The target was the bacterial transcriptional repressor SdpR, with the sequence: MERKDILKILKALGDDTRMQIFEMLRDGPLCACKILENLNISQPTLSHHMKILCDCKLVKATKDWKWMHYEIDCGILNVFLSFIGDTKCRR

The starting binder was a nanobody (VHH), with the sequence: EVQLVESGGGLVQPGGSLTLSCAASGSVSSINAMAWYRQAPGKKRELVAGISSLGSEFYMDSVKGRFTISRDNAKNSVYLQMNSLRAEDTAVYYCAAFAAESDYTVRTYWGQGTLVTVSS

Co-folded model of the target and the binder:
Amino acid sequence: MERKDILKILKALGDDTRMQIFEMLRDGPLCACKILENLNISQPTLSHHMKILCDCKLVKATKDWKWMHYEIDCGILNVFLSFIGDTKCRR
Amino acid sequence: EVQLVESGGGLVQPGGSLTLSCAASGSVSSINAMAWYRQAPGKKRELVAGISSLGSEFYMDSVKGRFTISRDNAKNSVYLQMNSLRAEDTAVYYCAAFAAESDYTVRTYWGQGTLVTVSS
């Protein structure tokens, strides 16, 4: 990942609503319906947020019948965390 | 433990092609992504291309359209197809695997590297 890809992920998570969505997805994949049940937002508003999370590749979307299903791409997350963790913090 | 075995490096002329291969063995079920890094003399190691277990691909800008990463899940292997090679692509190429080690940690495993030299 280049710095620009890291910045996209940071900007995606730098929003209260998108952070809440990320926290929900930590427990496993969810359909858009389940996300909407737990957030007081419209479906177009959710689609906006999910596009941002998917465009940075942190979240993978799949269509299952009438609902979109979302899951954290743990490989992308792991590469991002490896970039951050390549920091020499010694005490 | 994860072991990575790289192959496919060599000497090639500018504009030429190479395919790098990396096979993972050991505790491979924990691997969530594999990637290729490169390091030229006197430069920092940089991420070239990667692929997640869900199929998400990512590339550094200078290789987009020239390099293609792919995976074979049955063999726990990734491949880097390098086309239109340039002198600035000369480096040691390292395979990396990103694995969940515990509830809260990610471990990166590294291969020993394979040299790619692009010169006329």

The site centred on a helical stretch of the target comprising C74, G75, I76, N78, V79 and S82. Beside it lay the loop residues K57 and D73, the strand residues K60 and E71, and the target's N-terminus. All structures and binding changes below were computed with a model rather than measured. Residues are numbered sequentially along each chain, not by an antibody scheme. Each variant was made from, and compared with, the running best, initially the starting design.

The substitution F98V replaced a phenylalanine in the binder's CDR3 that rested against target V79 and S82. In the prediction, F98V appeared detrimental to binding. The variant could not be placed reliably on the target, so its contacts were unknown. Valine is hydrophobic, but was probably too short to cover the same stretch of helix.

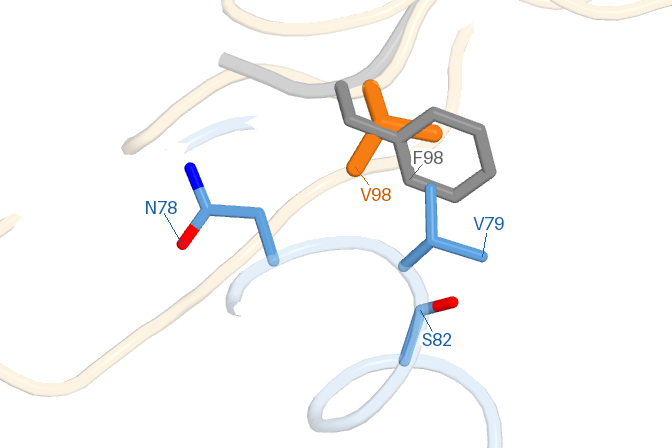
F98V, with the old side chain in gray, the new one in orange and target N78, V79 and S82 in blue. Each close-up shows one of several predicted models, with close polar atoms joined by dashes; some don't hold up in repeat predictions, and the text doesn't count them.

F98N exchanged the same ring, which lay against target V79 and S82, for an amide. Evaluated against the target, the variant showed a predicted loss in affinity. No dependable binding geometry emerged, and a small polar group was presumably a poor partner for the target's valine.

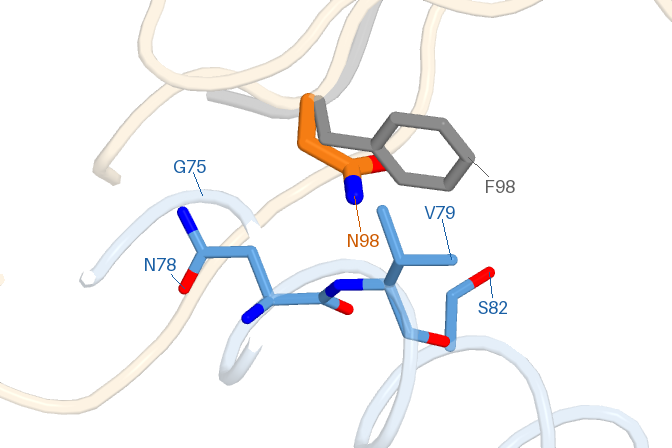
F98N laid onto the earlier design's pose, with target G75, N78, V79 and S82.

L54V shortened a CDR2 leucine that touched target K60, E71 and D73 and had a backbone hydrogen bond with K60. In terms of modelled binding, L54V made the binder inferior to the running best. Its placement was uncertain, but valine may have lacked the reach to meet the nonpolar stems of these charged side chains.

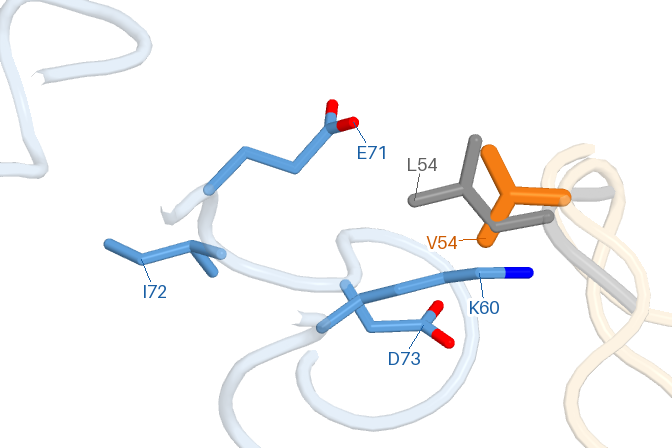
L54V beside target K60, E71, I72 and D73.

A100D introduced a carboxylate in CDR3, where alanine only grazed target N78. Predicted affinity increased greatly, and the variant became the running best. Binder D100 formed a hydrogen bond with target N78. Aspartate reaches farther than alanine and can accept a hydrogen bond from an amide, which probably turned a marginal contact into a specific one.

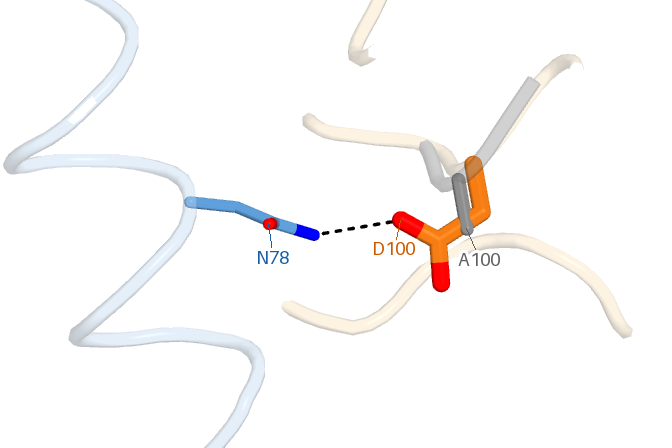
A100D beside target N78.

S56F, made with D100 in place, replaced a CDR2 serine that hydrogen-bonded to target D73 and touched I76. In the model, S56F appeared highly detrimental to binding. The ring contacted target K57, V59, K60, D73 and I76, but the hydrogen bond was gone. Nearby, binder L54 gained packing and a backbone hydrogen bond with target K60, while binder S52 traded target G75 for I76. The broader contact apparently could not compensate for depriving a carboxylate of a hydroxyl partner.

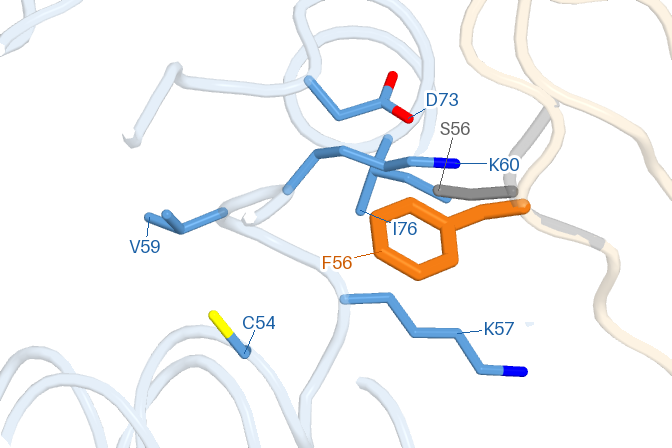
S56F among target C54, K57, V59, K60, D73 and I76.

S56I put a branched aliphatic chain in place of that serine, with its bond to target D73 and contact with I76. The computed result was a large loss in affinity. Isoleucine touched target K57, K60, D73 and I76 without forming a hydrogen bond. Binder L54 again gained its interactions with target K60, and binder S52 lost target G75. Similar results from such different shapes suggested a need for the hydroxyl, limited room, or both.

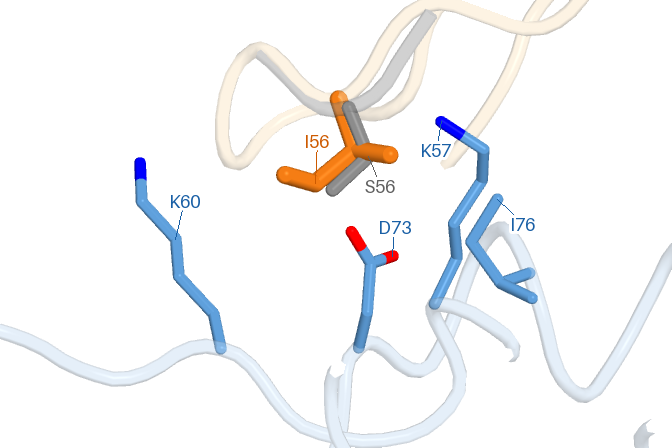
S56I among target K57, K60, D73 and I76.

A33S added a hydroxyl to a CDR1 alanine that sat against target G75. For binding the target, the variant was predicted to be far inferior to the running best. The model found no trustworthy arrangement for the complex. Because glycine has no side chain, it lets a partner approach the helix closely, and such a fit may have left a hydroxyl neither space nor water.

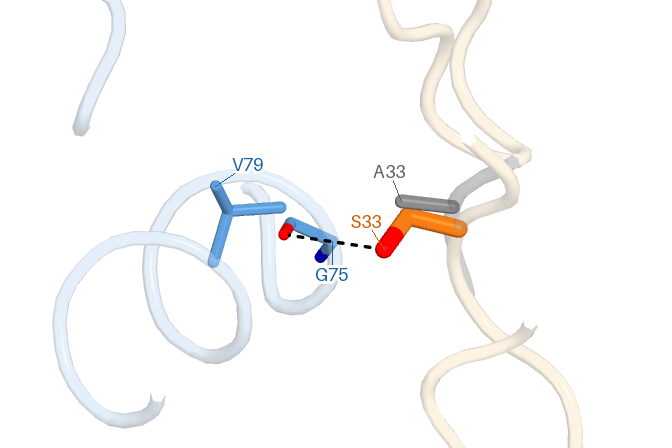
A33S beside target G75 and V79.

N32H changed the neighbouring CDR1 asparagine, which touched target C74 and, in the running best, hydrogen-bonded to N78. Computed affinity increased, and H32 was carried forward with D100. Histidine kept the contact with target C74 but not the bond to N78. Elsewhere, binder L54 gained contact with target K60, and binder S52 lost target G75. These contacts did not clearly explain the gain, although a flat ring might suit the cysteine better than an amide does.

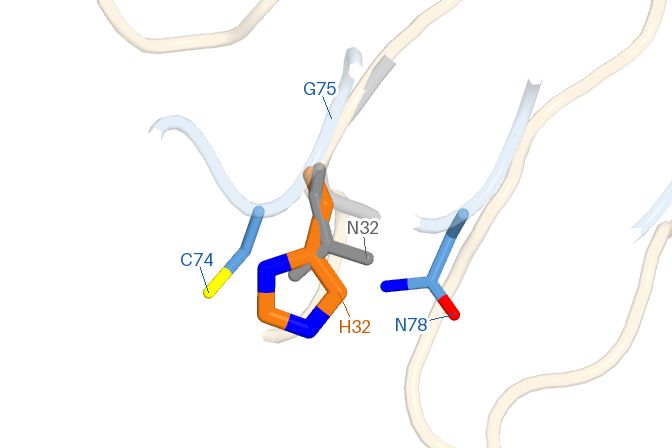
N32H beside target C74, G75 and N78.

F98H placed an imidazole where the binder's phenyl ring now spanned target N78, V79 and S82. The substitution appeared strongly detrimental to predicted binding. Histidine retained only target V79, although binder S52 recovered its contact with target G75. Aromatic character alone therefore seemed insufficient, the smaller and more polar ring covering less of the helix.

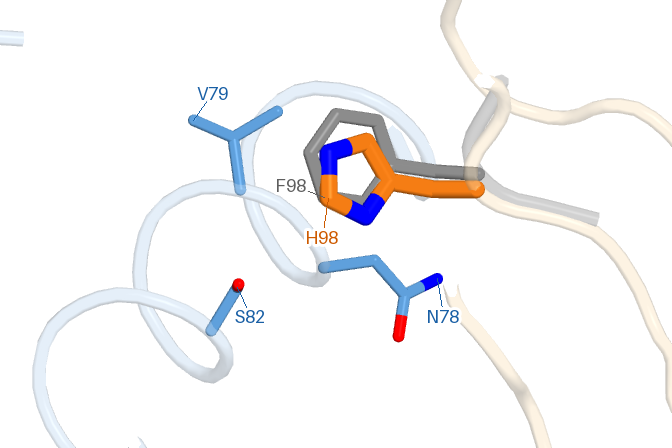
F98H beside target N78, V79 and S82.

F58L replaced a CDR2 phenylalanine that lay against target I76 and V79. Assessed against the target, the variant gave a predicted gain in affinity, and L58 joined H32 and D100 in the running best. Leucine preserved those contacts and also met target M1, which the phenylalanine had touched in the starting design but no longer did. A flexible aliphatic chain probably fitted among these hydrophobic residues better than a rigid ring.

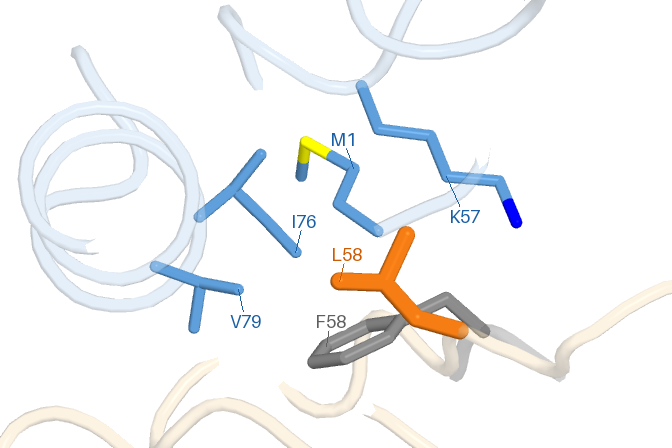
F58L among target M1, K57, I76 and V79.

S56T added a methyl group to the binder serine that bonded to target D73 and touched I76. In terms of expected binding, S56T left the binder on par with the running best, and serine was retained. Threonine kept the hydrogen bond and the packing, and also touched target K57. Threonine branches at the same carbon as isoleucine, so the contrast with S56I supported the inference that a small side chain with a hydroxyl was what mattered.

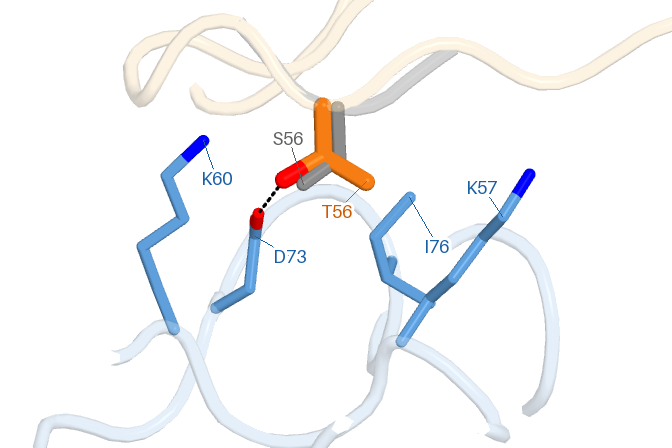
S56T among target K57, K60, D73 and I76.

L54Q put an amide in place of the binder leucine lying across target K60, E71 and D73. Modelled affinity decreased sharply relative to the running best. The complex was too uncertain for contacts to be assigned. Glutamine has ample length, so the position seemed to require nonpolar bulk despite its charged neighbours.

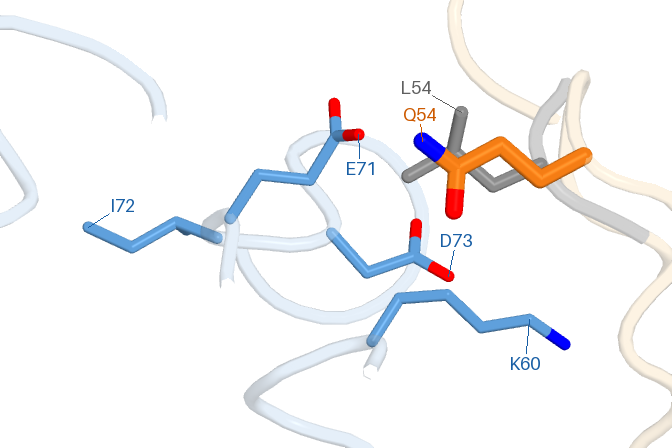
L54Q laid onto the earlier design's pose, with target K60, E71, I72 and D73.

L54S exchanged the same leucine, next to target K60, E71 and D73, for serine. By computation, L54S appeared very detrimental to binding. The model did not settle on a binding mode. Being both short and polar, serine probably combined the shortcomings of valine and glutamine.

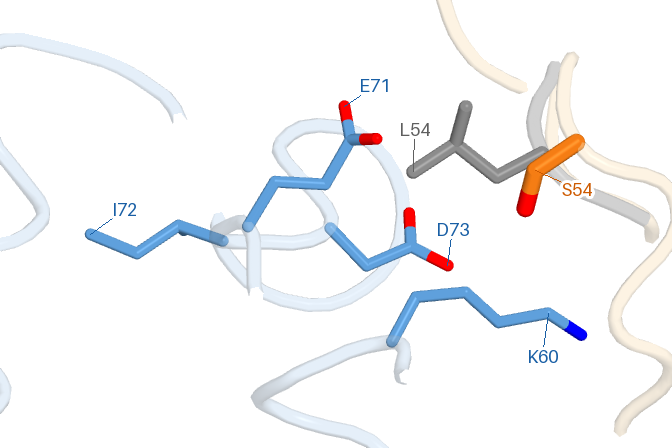
L54S laid onto the earlier design's pose, with target K60, E71, I72 and D73.

F98L substituted an aliphatic chain for the binder's ring over target N78, V79 and S82. The variant showed a large predicted loss in affinity and could not be positioned with confidence. Taken with valine, asparagine and histidine, leucine suggested that this position needed a surface at once broad, flat and nonpolar. The exchange favored at binder position 58 was thus disfavored at 98, although both residues touched target V79.

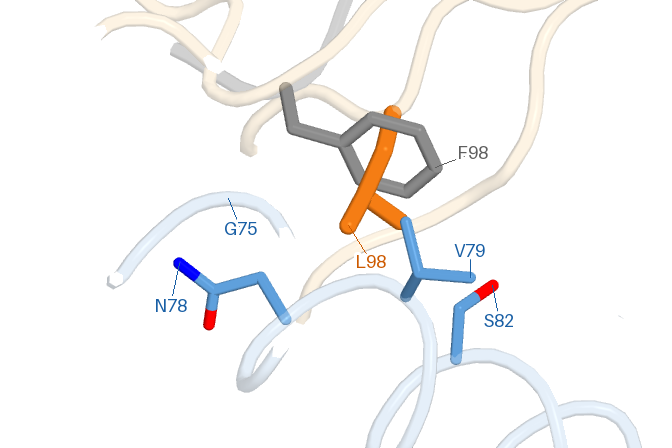
F98L beside target G75, N78, V79 and S82.

L54V was made again, now in the binder carrying H32, L58 and D100, where the leucine contacted target K60, E71 and D73. In predicted binding, it made the binder far inferior to the running best. Once more there was no reliable structure to inspect. The improvements elsewhere had apparently not relieved the need for leucine's reach.

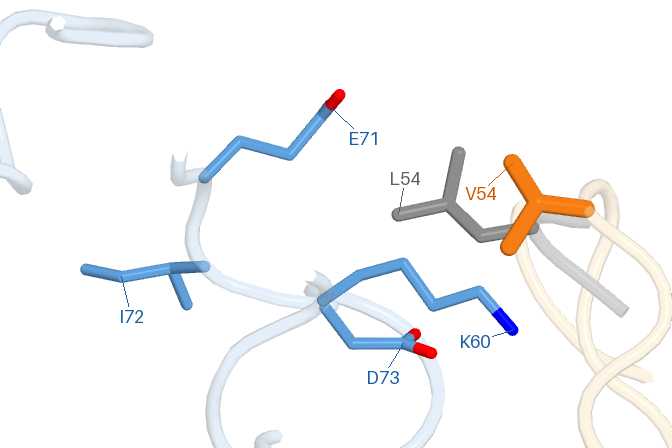
L54V laid onto the earlier design's pose, with target K60, E71, I72 and D73.

L58Q replaced the binder leucine lodged against target M1, I76 and V79. Predicted affinity fell steeply relative to the running best. The variant's orientation on the target was unresolved. An amide in this hydrophobic patch would probably have had to shed water without gaining hydrogen bonds in return.

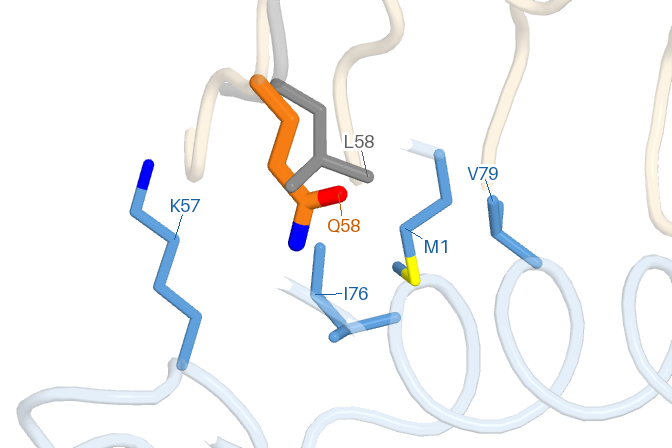
L58Q laid onto the earlier design's pose, with target M1, K57, I76 and V79.

Y59H changed a CDR2 tyrosine that only brushed target E2 and D5. In the model, Y59H appeared inconsequential for binding, and tyrosine was retained. Histidine kept just a glancing contact with target E2. The position was probably too peripheral for either ring to contribute much.

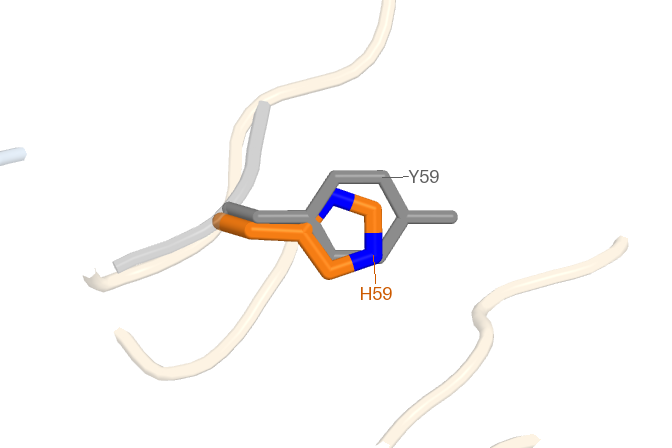
Y59H, with no target residue close enough to be drawn.

The best design overall was N32H+F58L+A100D. Its predicted binding was far better than that of the starting design, and its interface was modelled with confidence. Its sequence was: EVQLVESGGGLVQPGGSLTLSCAASGSVSSIHAMAWYRQAPGKKRELVAGISSLGSELYMDSVKGRFTISRDNAKNSVYLQMNSLRAEDTAVYYCAAFADESDYTVRTYWGQGTLVTVSS

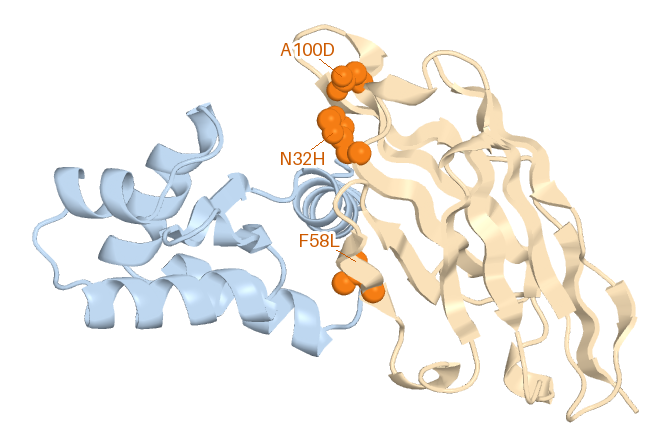
The whole final complex, with the target in pale blue, the binder in pale orange and the side chains that differ from the start as orange spheres.

The predictions favored a binder that covered the target's helix and its flanks with closely fitted nonpolar side chains. These were phenylalanine at binder position 98 over target N78, V79 and S82, leucine at 58 against target M1, I76 and V79, leucine at 54 across target K60, E71 and D73, and alanine at 33 against target G75. Histidine was preferred to asparagine at binder position 32, beside target C74.

Hydrogen bonds complemented this packing. The predictions favored aspartate at binder position 100 to pair with target N78, and serine or threonine at 56 to pair with target D73. Binder S52 also bonded to target D73, and the binder's framework residues L47, M60 and D61 met the target's N-terminus, with a salt bridge from D61 to target K4, but these positions were not varied.

The changes to avoid in the binder, according to the predictions, were smaller or more polar residues at 54 and 98, polar groups at 33 and 58, and bulky hydrophobic residues at 56. Touching more of the target was not enough in itself, since the size, shape and polarity of each side chain appeared to matter more.